Substitutions in a nanobody modelled against TsaE

The target is the tRNA threonylcarbamoyladenosine biosynthesis protein TsaE from a Thiotrichales bacterium.

Target sequence: MQQLGATLALAIPKDKVTVIFLHGDLGAGKTTLVQGFIKALGYTGNVTSPTYNLVTEYPSLTPAVYHFDLYRLNSPEELEFMGIRDYFVSSSISLLEWPENGRGCLPVADIEITIAIQDISRVVNIKQL

Its site combines acidic and hydrophobic helical residues between Glu78 and Tyr87 with nearby strands and loops, including Tyr52 to Glu57 and Arg72 to Asn74.

Starting nanobody: QVQLVESGGGLVQAGDSLRLACAASGITISTYFMGWFRQAPGKEREYIARIAKKTGSTYYADSVKGRYTISRDNAKNTAYLQMNSLKPEDTANYYCAAQRTLGLYKDLEYIDYWGQGTQVTVSS

Both chains are numbered sequentially, and every substitution is in the nanobody. All structures are predictions, and all outcomes are calculated from their interfaces rather than measured. Each mutant is made from, and compared with, the best design so far, called the incumbent. The first incumbent is the starting nanobody, which has no reliable predicted pose.

Mutant 1. The substitution is leucine 104 to phenylalanine in CDR3, where no contacts can yet be assigned. The mutant scores level with the incumbent and is not kept. Its placement remains uncertain despite the larger hydrophobic side chain.

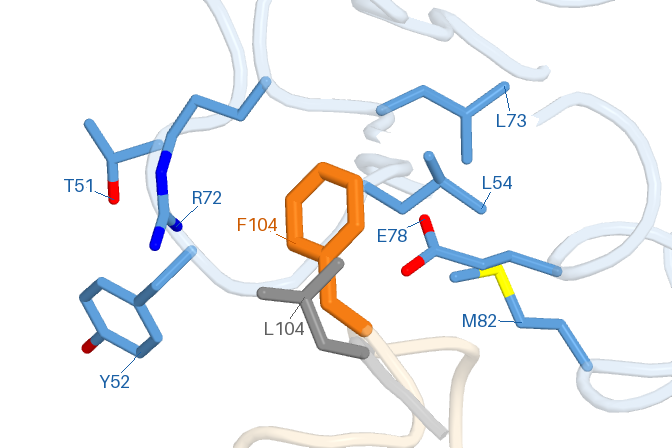
Leucine 104 to phenylalanine, with the old side chain gray, the new one orange and target residues, including Leu54, Leu73 and Met82, blue. Dashes in these pictures mark polar contacts in a single prediction; some don't hold up in repeat predictions, and the text doesn't count them.

Mutant 2. Lysine 54 to glutamine removes a charge from CDR2, again with no established contacts. The result is about even, and the incumbent stays. The nanobody still has no settled position on the target.

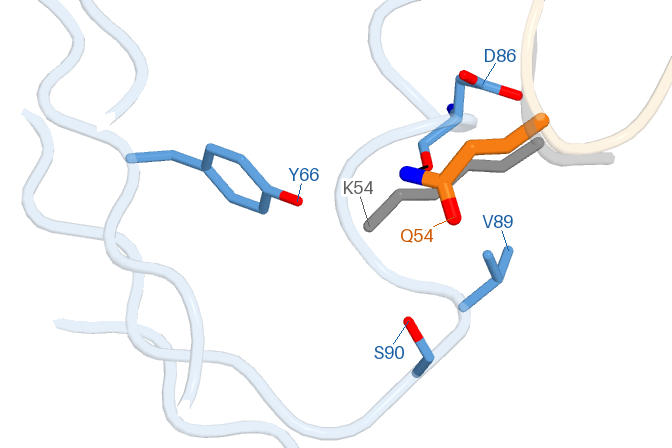
Lysine 54 to glutamine, with target Tyr66, Asp86, Val89 and Ser90.

Mutant 3. Arginine 50 to aspartate in CDR2 accompanies tyrosine 105 to phenylalanine in CDR3; neither original residue has a known partner. This pair scores below the incumbent. Without a dependable pose, contacts cannot explain the decline.

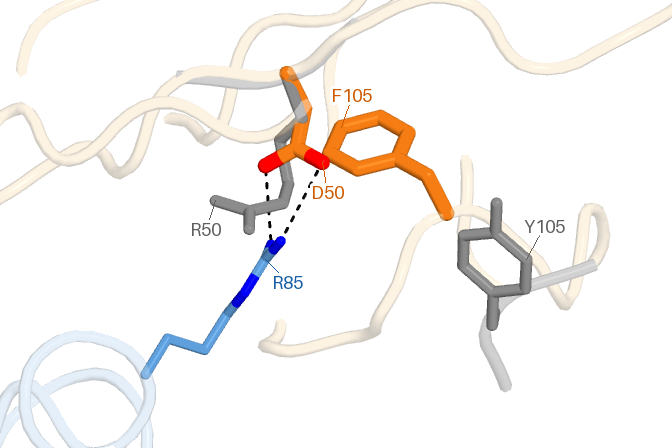
Arginine 50 to aspartate and tyrosine 105 to phenylalanine, with the old binder laid onto the new pose and target Arg85 drawn.

Mutant 4. Tyrosine 59 to arginine alters a CDR2 position whose contacts are so far undefined. The mutant scores above the incumbent and replaces it. A credible pose emerges, with Arg59 forming a salt bridge to target Glu80 and resting against Phe81. A long, positively charged side chain probably helps to locate the nanobody on this acidic helix.

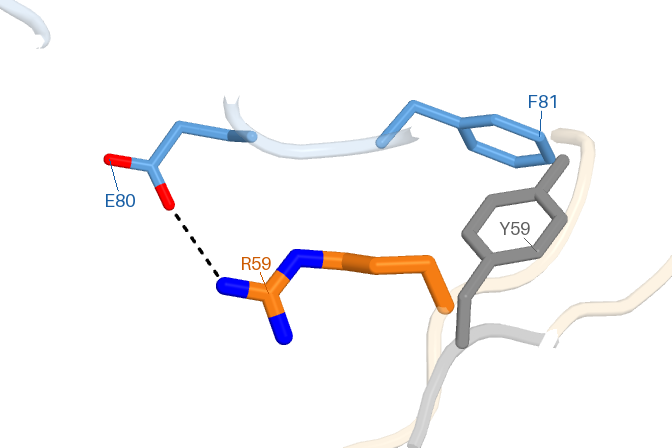
Tyrosine 59 to arginine, with target Glu80 and Phe81.

Mutant 5. CDR3 receives tyrosine 105 to arginine and tyrosine 110 to phenylalanine. Tyr105 lies against target Glu78, Phe81 and Met82, and Tyr110 against Met82. Scoring above the incumbent, the pair is carried forward. Arg105 keeps the packing with Glu78 and Phe81 and adds a salt bridge and a backbone hydrogen bond to Glu78. Phe110 stays on Met82, and nanobody Leu104 now meets target Leu73. Charge pairing is a plausible cause, although neither substitution is tested alone.

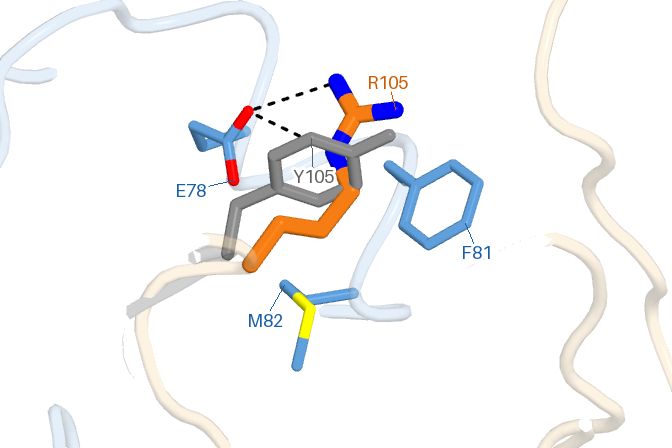
Tyrosine 105 to arginine, with target Glu78, Phe81 and Met82.

Mutant 6. Glycine 103 to leucine adds a side chain where CDR3 just grazes target Tyr52, Leu54 and Met82. The mutant falls far below the incumbent and can no longer be placed with confidence. The loop may lack room here, or may need a backbone shape that glycine readily adopts.

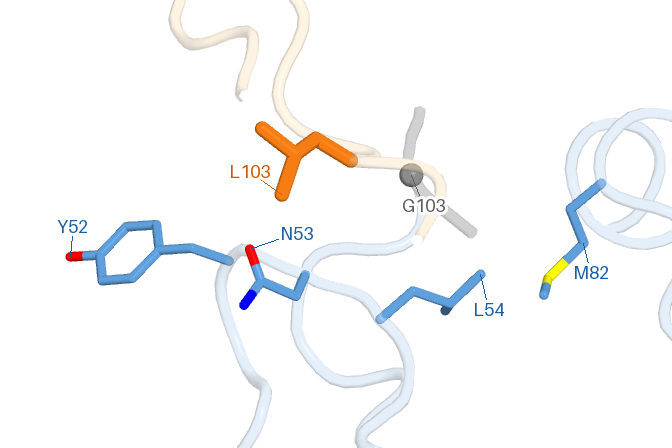
Glycine 103 to leucine, with target Tyr52, Asn53, Leu54 and Met82.

Mutant 7. Arginine 50 to lysine is combined with arginine 105 to tyrosine. Arg50 hydrogen-bonds to the target backbone at Glu80 and Phe81 and contacts Phe81 and Met82, while Arg105 pairs with Glu78. The combination scores far below the incumbent, and the pose becomes unreliable. Since mutant 4 holds a pose with Tyr105, suspicion falls on Lys50, which may not reproduce arginine's spread of hydrogen bonds. The substitutions are not separated, however.

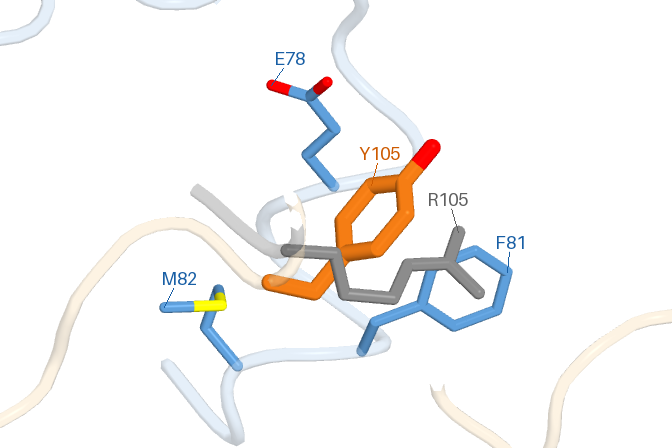
Arginine 105 to tyrosine, with target Glu78, Phe81 and Met82.

Mutant 8. The substitutions are phenylalanine 33 to leucine in CDR1 and phenylalanine 110 to glycine in CDR3. Phe33 covers target Gly83, Asp86 and Tyr87, and Phe110 touches Met82. The mutant ends far below the incumbent, with no trustworthy pose. Removing both rings probably costs too much packing, though their shares are unknown.

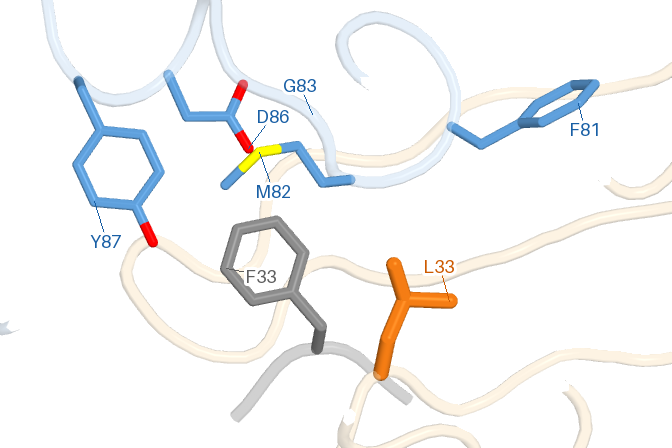
Phenylalanine 33 to leucine, with target Gly83, Asp86 and Tyr87 among the residues drawn.

Mutant 9. Phenylalanine 33 to isoleucine changes the same CDR1 contact, alongside arginine 59 to glycine. Arg59 bridges to target Glu80 and contacts Phe81, but also sits near the like-charged Arg85. Together they score below the incumbent. Ile33 makes no consistent contact, and Gly59 only brushes Glu80 and Phe81. Nanobody Arg50 and Lys54 lose hydrogen bonds to Glu80 and Asp86, respectively. New contacts from nanobody Ser57 and Phe110 apparently do not compensate for the missing ring and salt bridge.

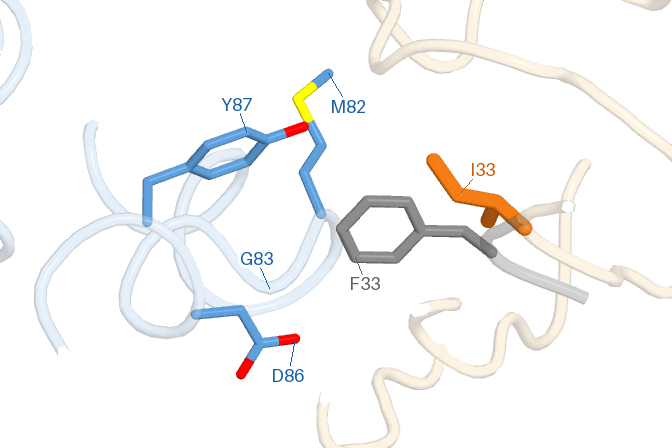
Phenylalanine 33 to isoleucine, with target Met82, Gly83, Asp86 and Tyr87.

Mutant 10. CDR3 takes glutamine 99 to histidine and leucine 104 to valine. Gln99 has slight contact with target Met82, whereas Leu104 packs against Leu54, Arg72 and Leu73. This mutant scores above the incumbent and succeeds it. His99 remains marginal to Met82, and Val104 only skims the leucine's former partners, plus Asn74 and Glu78. The contacts do not account for the gain, and neither substitution can be credited alone.

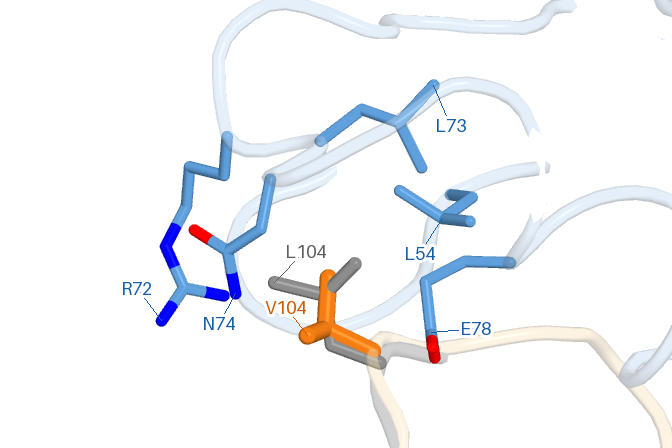
Leucine 104 to valine, with target Leu54, Arg72, Leu73, Asn74 and Glu78.

Mutant 11. Arginine 59 to lysine and arginine 105 to glutamate replace the salt-bridge partners of target Glu80 and Glu78. The score is below the incumbent's. Lys59 retains contact with Phe81 but forms no bridge, while Glu105 keeps the backbone hydrogen bond and puts a negative charge beside Glu78. Nanobody Lys53 also loses its backbone bond to Asp86. Poorer charge matching along the helix is the likely cause.

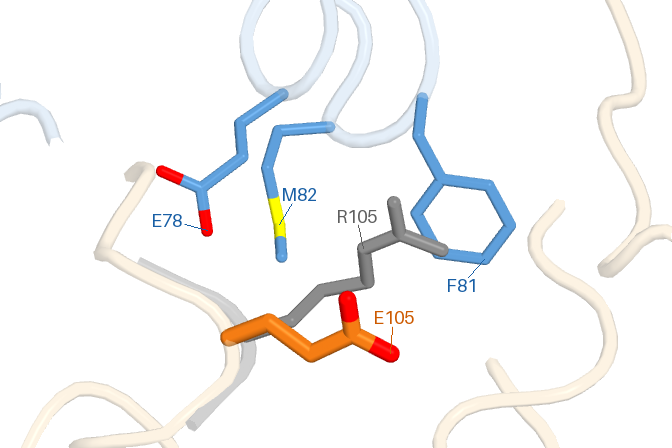
Arginine 105 to glutamate, with target Glu78, Phe81 and Met82.

Mutant 12. Threonine 55 to lysine in CDR2 joins glutamate 109 to methionine in CDR3. Thr55 hydrogen-bonds to target Asp86 through backbone and side chain and touches Val89; Glu109 rests on Tyr52. The pair scores far below the incumbent. Met109 still meets Tyr52, but Lys55 has no stable contact, and nanobody Phe33 loses its packing, although other CDR2 residues gain hydrogen bonds. This suggests that Asp86 suits a short hydroxyl side chain here better than a long cation, though Met109 may contribute.

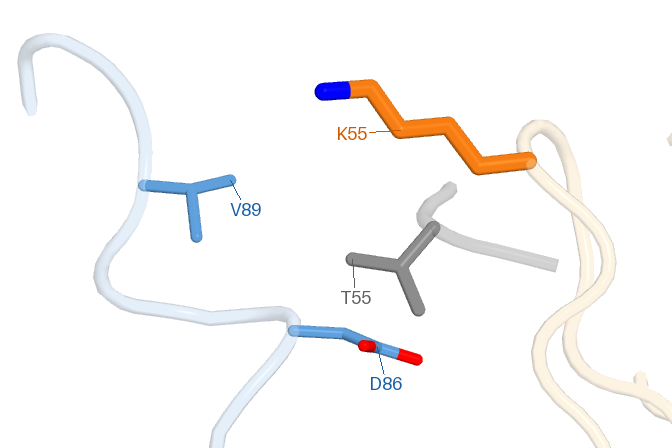
Threonine 55 to lysine, with target Asp86 and Val89.

Mutant 13. Glycine 103 to isoleucine revisits the light contact with target Tyr52, Leu54 and Met82. It scores far below the incumbent. Ile103 merely grazes Met82, and the interface rearranges: some CDR3 packing appears, but nanobody Tyr47, Lys53 and Thr101 lose contacts with Met82, Asp86 and Val55, respectively. As with leucine, added bulk probably distorts the loop's fit.

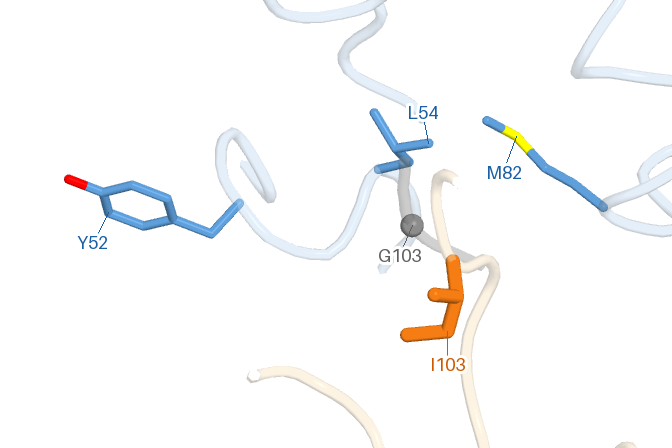
Glycine 103 to isoleucine, with target Tyr52, Leu54 and Met82.

Mutant 14. Leucine 102 to phenylalanine is paired with arginine 105 to threonine. Leu102 in CDR3 shares a main-chain hydrogen bond with target Leu54 and nestles among Leu54, Val55, Met82, Gly83, Ile84 and Tyr87; Arg105 bridges to Glu78. The mutant lands far below the incumbent, without a dependable pose. The ring may overfill the hydrophobic pocket, and threonine cannot form the salt bridge; either could be responsible.

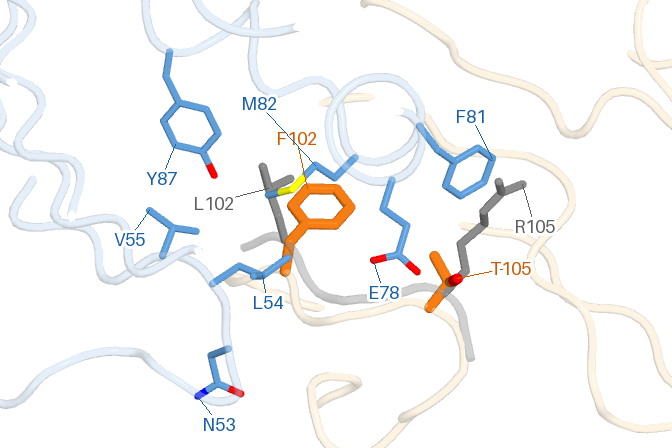
Leucine 102 to phenylalanine and arginine 105 to threonine, with target residues including Leu54, Val55, Glu78, Met82 and Tyr87.

Mutant 15. CDR2 receives lysine 53 to arginine and arginine 59 to phenylalanine. Lys53 has a salt bridge to target Glu57 and a backbone hydrogen bond to Asp86, and Arg59 engages Glu80 and Phe81. These substitutions score far below the incumbent. Arg53 bridges to both Glu57 and Asp86 and touches Tyr87, but lacks the backbone bond. Phe59 lies against Glu80 and Phe81 without a charge, and nanobody Thr101 leaves Val55. Losing the Glu80 bridge fits the other results at position 59, but may not explain so large a drop.

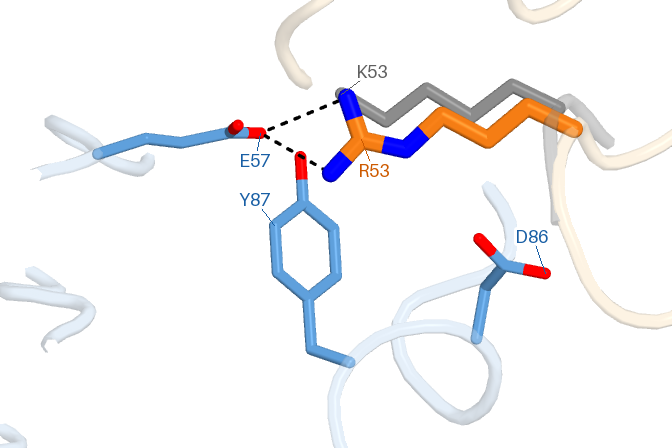
Lysine 53 to arginine, with target Glu57, Asp86 and Tyr87.

Mutant 16. Lysine 54 to leucine alters a CDR2 residue that contacts target Val89 and Asp86, with a backbone hydrogen bond to the latter. The mutant scores below the incumbent. Leu54 preserves the Asp86 contacts but misses Val89, so lysine's reach or charge may help. The neutral result with glutamine in mutant 2 says little, since that design lacks a defined pose.

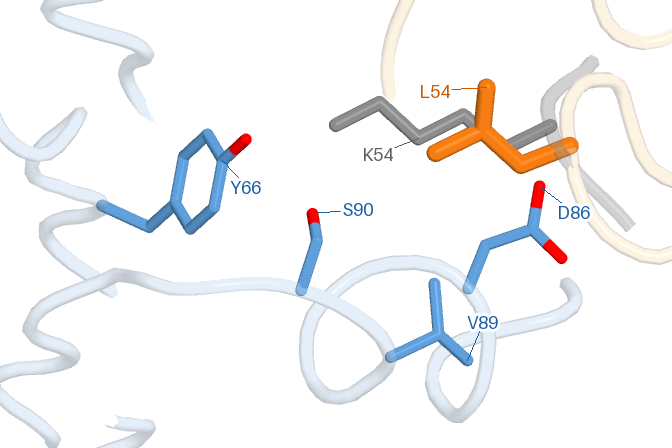
Lysine 54 to leucine, with target Tyr66, Asp86, Val89 and Ser90.

The best design is mutant 10, which scores far above the start and has a confidently predicted interface. It carries tyrosine 59 to arginine, glutamine 99 to histidine, leucine 104 to valine, tyrosine 105 to arginine and tyrosine 110 to phenylalanine.

Final nanobody: QVQLVESGGGLVQAGDSLRLACAASGITISTYFMGWFRQAPGKEREYIARIAKKTGSTRYADSVKGRYTISRDNAKNTAYLQMNSLKPEDTANYYCAAHRTLGVRKDLEFIDYWGQGTQVTVSS

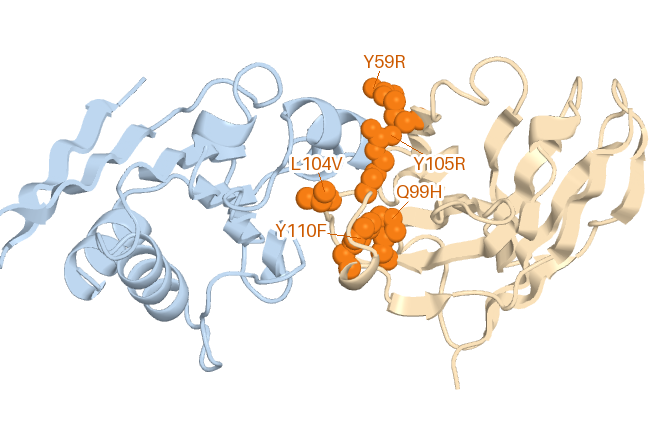
The final complex, with the target pale blue, the binder pale orange and side chains that differ from the start as orange spheres.

The predictions favor a binder that pairs with this site's charges while covering its hydrophobic centre. Arginines at nanobody positions 59 and 105 meet target Glu80 and Glu78, and Arg50 hydrogen-bonds to the helix backbone. Nanobody Lys53 and Asp107 pair with target Glu57 and Arg72, while Lys53, Lys54 and the short hydroxyl-bearing Thr55 hold Asp86. Leucine at 102 fits the pocket between target Leu54 and Tyr87, and aromatic nanobody residues 33, 47 and 110 cover the surface from Phe81 to Tyr87.

The clearest thing to avoid is bulk in place of nanobody Gly103, followed by leucine at 54. On the weaker evidence of paired substitutions, the models also disfavor losing the three arginines, placing an acid beside target Glu78, shrinking the rings at 33 and 110, or enlarging residues 55 and 102.